The target is a peptidoglycan-binding protein from Desulfovibrio, or possibly one domain of it: MDSRSNQSSSAGQSNNLTRNKGAAQQIKEAQRLLTELGYDPGPVDGGYGRRTADAVKTFQRDIGSVQNGEINEELLILMRKASIAYRSLLGSQPKRQ

The starting binder is a nanobody: QVQLQESGGGLVQPGGSLRLSCAASGRTGSRQAWSWFRQAPGKEREFVATADWDGSKTFYADSVQGRFTVSRDNAKNTVYLQMNSLKPEDTAVYYCAIFSDRGGGGPEIYWGQGTQVTVSS

Here is the predicted structure of the unmutated complex.
């Protein structure tokens, strides 16, 4: 059936925060995007530690958002689009000019 | 220091068109991506469009795809946003931004002061 239960999620249904864009999933995406943007959030592991908080706040400052360290869907959308602009600058081989 | 100046905003009726301009002055570096963002009251800034450093690729937010066109004039250090088929949802302050590679610690991002676009009947 649709639930393959790789995580053995019988007791962990409430930990799948997909309906609320689960905190760990959002943190992991933020960490990946911040890394792509050249910030240092630490490992892409879904853990919200000091390196991740500092990187989120630095991104927020740079993009003109409220610098509160909070990861939500609006911030993730902004990060995704900033990553597009930044990767466009770098291209696949940014060693020119 | 890079300074960006937007122009071309104003009041327009739904279905109308506006063309925004963003001119850069000062030291812009050699590799830049030029982007448009917008911010409606009470919302976070959102991406609208970008043109890469050589103008060969453009990218658009889904909400503006097919209606907005970004272009560059590198000789004039200017980027444009042609906005057609405007809707009330497009009402926002539009900001020009230049993304530059600073080699670490995130991109160097230069912002303009913004230009108001109001779409209302």

Residues are numbered sequentially along each chain, not by an antibody scheme. The site centers on a largely nonpolar helical face of the target, running from L78 to L89 and flanked by D62, I63 and the loop at G38 and Y39. The binder covers it with its three CDR loops and with framework residues F37, F47 and W111. All structures and effects described here come from computer prediction, not measurement.

The first mutant is R31I/D52N/F99W. Binder R31 hydrogen-bonds to the backbone of target L89, D52 rests against target S88, and F99 covers target I63, A82 and A85. In silico, affinity declines relative to the starting design. No reliable pose emerges, so the cause cannot be traced.

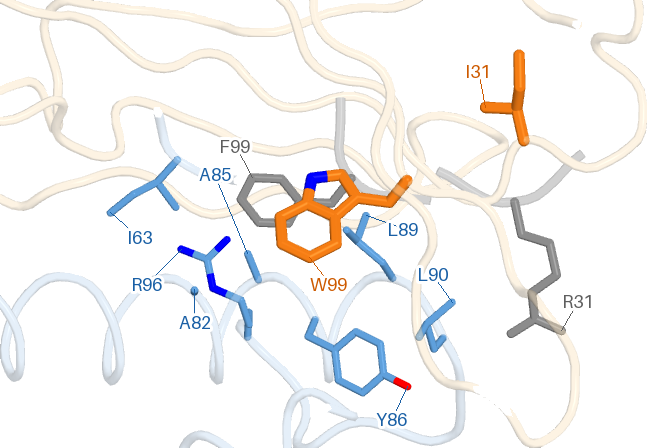
F99W and R31I near target I63, A82, A85 and L89, with old side chains gray, new ones orange and target residues blue. Here and below, any dashes link polar atoms that lie close in one sampled model; the description keeps to bonds found in a majority of the models.

R31I/T50H pairs the same CDR1 substitution with one at binder T50, which only grazes target I84 and A85. The pair is predicted to harm binding, and its placement is uncertain. Isoleucine's side chain cannot donate a hydrogen bond, which may matter in this background.

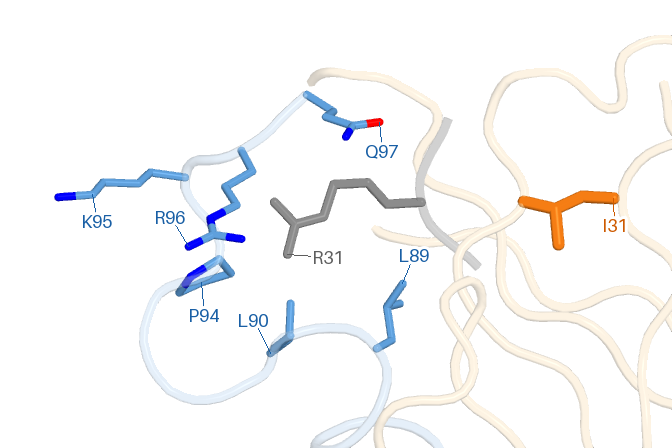
R31I, overlaid on the earlier pose, near target L89, P94 and K95.

R31G/P107G replaces the arginine together with a CDR3 proline that nestles against target L37, Y39 and Y86. The computation predicts weaker binding and settles on no pose. Glycine offers no side chain for packing and may loosen both loops.

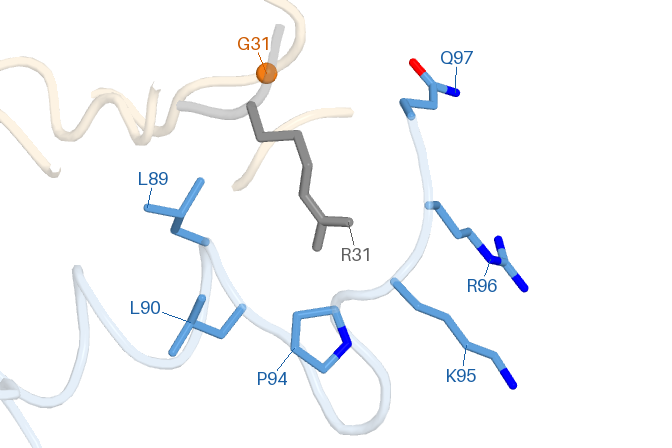
R31G, overlaid on the earlier pose, near target L89, L90 and P94.

T50H/F99W enlarges two binder residues facing target A85. According to the prediction, it makes the binder better at holding the target, and it becomes the working design. H50 now packs against target A85, while W99 keeps the phenylalanine's partners. The target's small alanines plausibly leave room for larger rings. The gain comes despite losing binder R102's salt bridge to target D62 and binder G105's backbone bond to target G38.

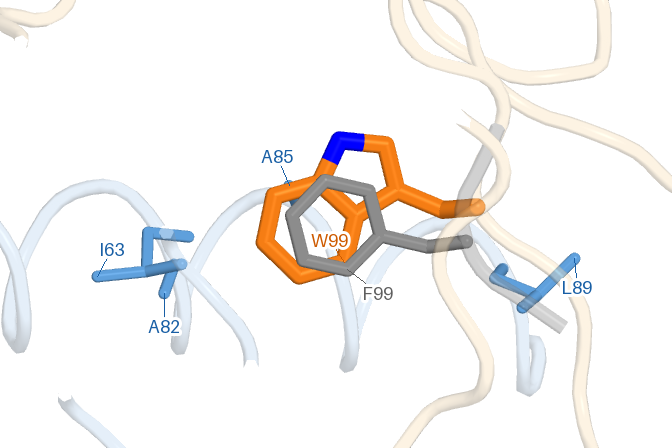
F99W beside target I63, A82, A85 and L89.

Next is D52N/F59W/G106M. Binder D52 touches target S88, F59 lies on target K81 and I84, and G106 shares a backbone hydrogen bond with target G38. Modelled affinity falls far below that of the working design, with no dependable pose. Methionine may not fit where two backbones approach so closely, though the other substitutions could contribute.

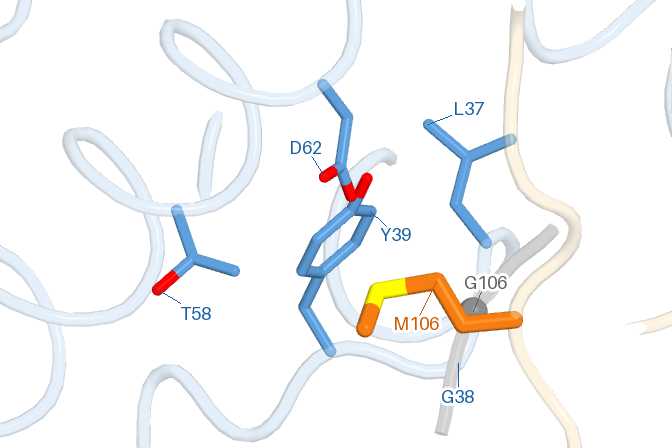
G106M beside target L37, G38, Y39 and D62.

Q32L/H50F makes two binder positions more hydrophobic: Q32, which brushes target L89, and H50, which sits on target A85. The combination is predicted to be detrimental. Without a credible complex, the contacts offer no explanation.

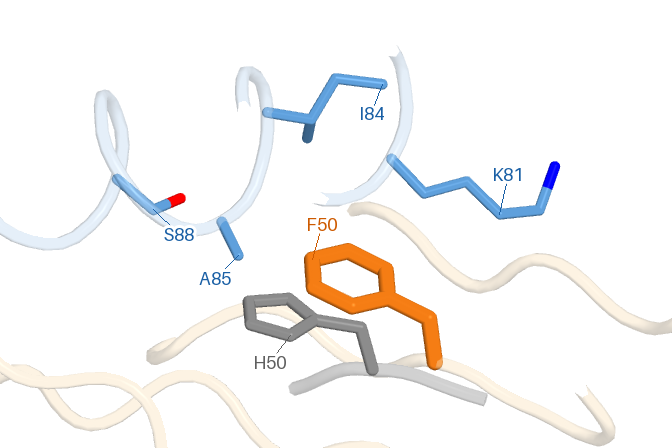
H50F beside target K81, I84, A85 and S88.

S100G/P107Y/I109R alters CDR3, where S100 skims target L89, P107 meets target L37, Y39 and Y86, and I109 leans on target D62. Binding is predicted to weaken greatly, and no firm pose is found. Losing proline's rigidity may outweigh any attraction between the new arginine and the target aspartate.

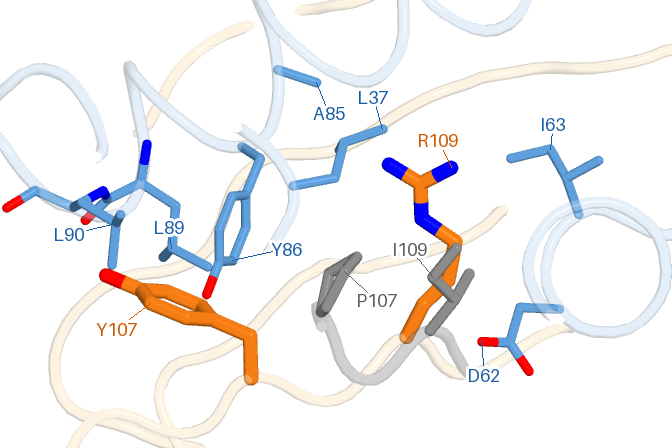
P107Y and I109R, overlaid on the earlier pose, near target L37, D62, I63 and Y86.

In D52N/S100R/D101E, the outgoing aspartates pack on the target, D52 at S88 and D101 at L89 and L90, while binder S100 lies at the edge of target L89. The prediction has this mutant holding the target better, and all three substitutions are carried forward. N52 stays on target S88, and R100 only grazes target Y86 and L89. E101 keeps target L90 and hydrogen-bonds to target Q93, perhaps because glutamate reaches farther than aspartate. Binder G105 also regains its bond to target G38, and binder E44 bonds to the backbone of target V66.

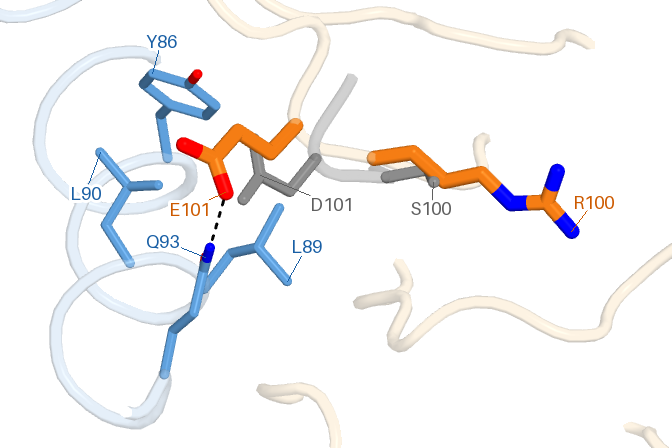
D101E and S100R beside target Y86, L89, L90 and Q93.

R31V/R102N removes two binder arginines, R31 lying against target L89 and R102 near the like charge of target R61. In silico, affinity drops steeply and the pose becomes unreliable. Relieving a repulsion might seem helpful, but R102 has also paired with target D62, and asparagine cannot form that salt bridge.

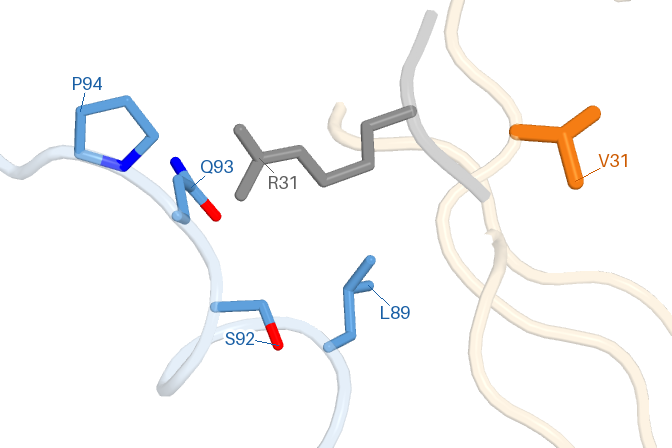
R31V, overlaid on the earlier pose, near target L89, S92, Q93 and P94.

G29M/R31I changes CDR1, where G29 has no steady partner and R31 still rests on target L89. The pair is predicted to benefit binding and joins the working design. The new side chains make only glancing contact, M29 with target K95 and I31 with target P94. Elsewhere, binder W53 picks up target P94, K57 picks up target S88, and W99 trades target I63 for L89, while E44 leaves target V66. The gain may therefore reflect a resettled interface. R31I appeared in two losing mutants, so its effect probably depends on the accompanying residues.

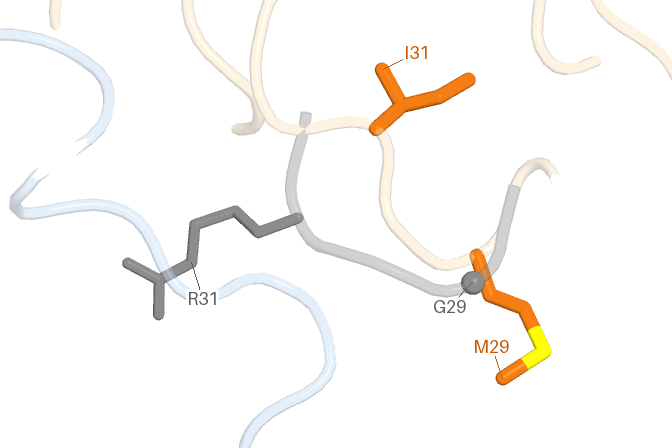
R31I and G29M, with the old binder overlaid on the new pose and no target residue close enough to draw.

N52Q/G105E lengthens two lightly engaged binder residues, N52 near target S88 and S92, and G105 near target G38. Predicted binding strengthens, and both substitutions are kept. Q52 packs on target S88 and hydrogen-bonds to its backbone and to target S92, whereas E105 merely brushes target G38, Y39 and D62. Glutamine's extra methylene probably brings the amide within reach, although the substitutions are not tested apart. Binder I31 and Q32 also gain hydrogen bonds to target K95 and S92, respectively, while binder H50 loses one to target S88.

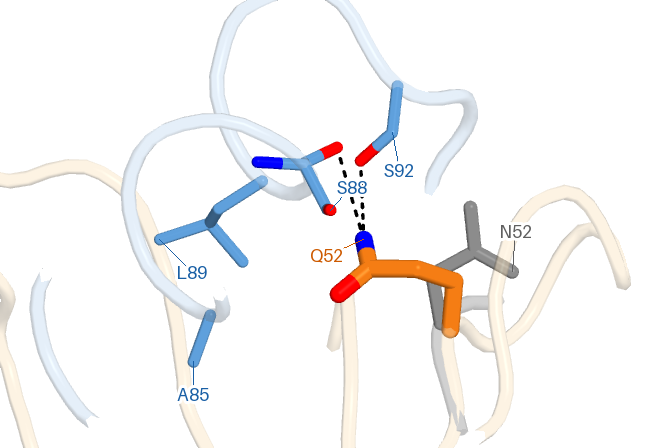
N52Q beside target A85, S88, L89 and S92.

P107M/I109Y replaces the binder proline lying against target Y39 and Y86, and an isoleucine in slight contact with target D62 and I63. According to the prediction, the binder becomes much worse at holding the target, with no convincing pose. A flexible methionine may be unable to preserve the loop shape that proline sets.

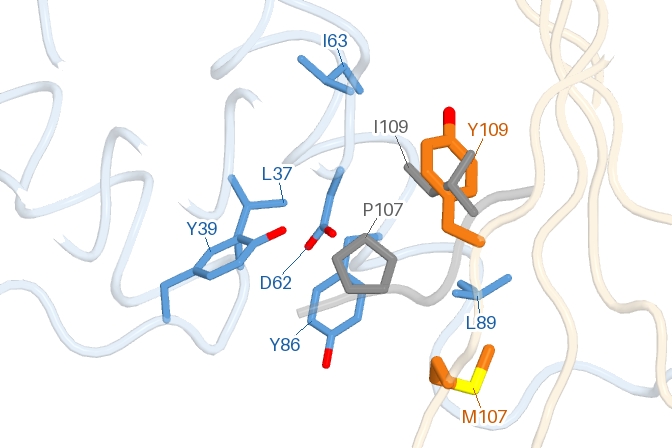
P107M and I109Y, overlaid on the earlier pose, near target Y39, D62, I63 and Y86.

Q52R/G106T exchanges the binder glutamine bonded to target S88 and S92, and a glycine lying close to target L37, G38, Y39 and Y86. Computed affinity declines sharply, and the binder has no clear placement. Arginine's side chain cannot accept hydrogen bonds as an amide can, and branched threonine may crowd the glycine's position.

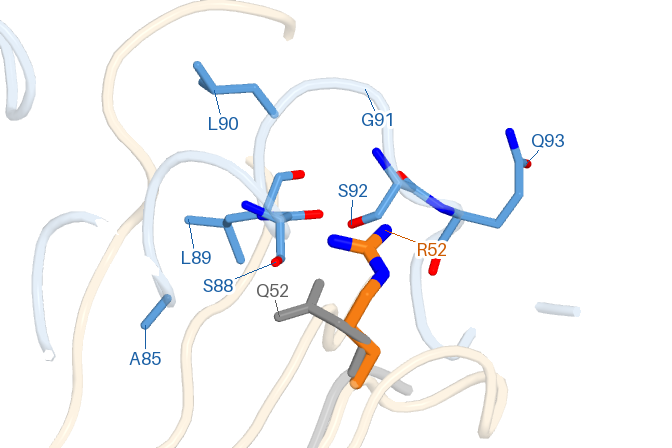
Q52R, overlaid on the earlier pose, near target S88, L89 and S92.

S30Y/A33M/R100F puts large hydrophobic side chains at binder positions with only marginal contacts, S30 to target P94 and the other two to target L89. The set is predicted to be very harmful and yields no trustworthy complex. A light contact evidently need not mean there is useful space to fill.

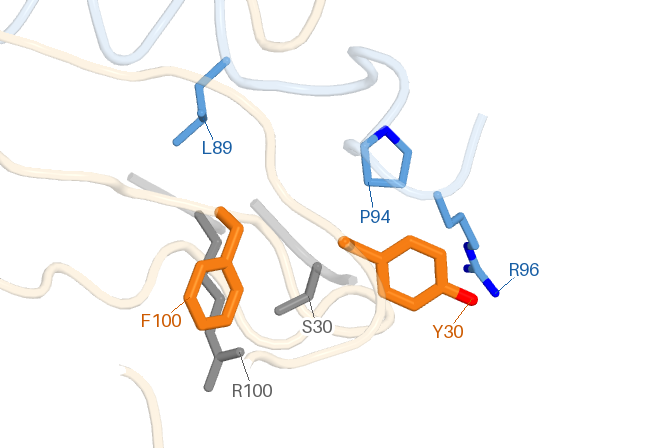
S30Y and R100F, overlaid on the earlier pose, near target L89, P94 and R96.

K57F/F59L alters CDR2, where K57 lies along target S88 and F59 covers target I84 and A85. Binding is predicted to weaken markedly, with the pose unresolved. Leucine may match the helix surface less well than a flat phenyl ring, or the polar serine may suit lysine better than phenylalanine.

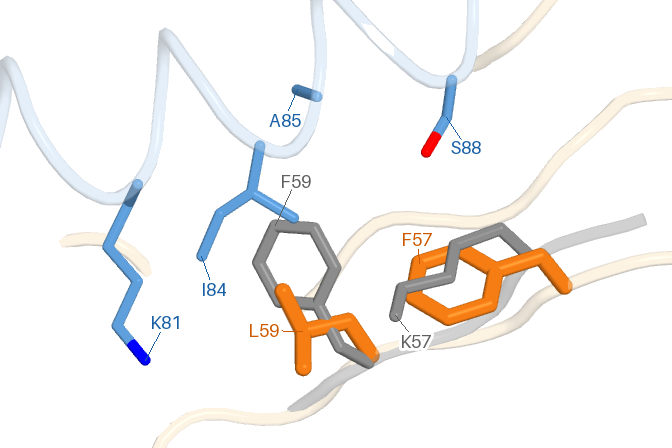
F59L and K57F, overlaid on the earlier pose, near target I84, A85 and S88.

In E101V/G106N, the outgoing glutamate packs on target L89 and L90 and bonds to the backbone of target G91, while the glycine borders target L37, G38, Y39 and Y86. The model makes this mutant far worse at holding the target and gives no secure pose. Valine cannot supply that side-chain hydrogen bond, and asparagine may be too large in glycine's place.

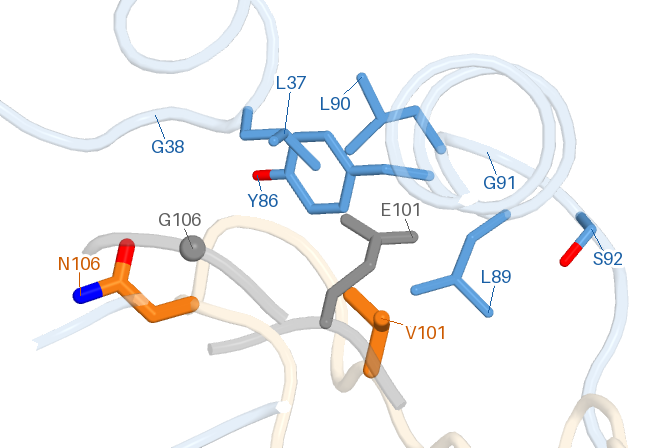
E101V and G106N, overlaid on the earlier pose, near target G38, Y86, L89, L90 and G91.

The best design overall is the one reached with N52Q/G105E. It differs from the start by G29M/R31I/T50H/D52Q/F99W/S100R/D101E/G105E, and it is predicted to bind far better, with a confidently modelled interface: QVQLQESGGGLVQPGGSLRLSCAASGRTMSIQAWSWFRQAPGKEREFVAHAQWDGSKTFYADSVQGRFTVSRDNAKNTVYLQMNSLKPEDTAVYYCAIWRERGGEGPEIYWGQGTQVTVSS

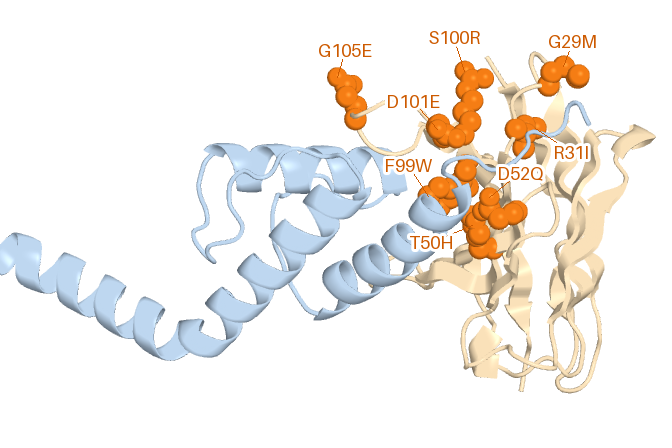
The final complex, with the target pale blue, the binder pale orange and side chains that differ from the start shown as orange spheres.

For this target, the predictions favor rings over the helical face. Binder W99 covers target I63, A82, A85 and L89, supported by H50 on target A85, F59 on target I84 and A85, and framework F37, F47 and W111 around target I63 and L78 to A82. Where the helix ends and the target's tail begins, they favor polar side chains with reach: binder Q32, Q52 and E101 hydrogen-bond along target S88 to S92, while binder I31 packs on target K95 and bonds to its backbone. In CDR3 they favor R102 paired with target D62, a small G106, and a rigid P107 against target Y39 and Y86.

The predictions discourage replacing binder F59, G106, P107 or I109, and loading positions 30, 33 and 100 together with hydrophobic bulk. Because every mutant carries several substitutions, these are patterns across combinations, and no single residue's contribution is established.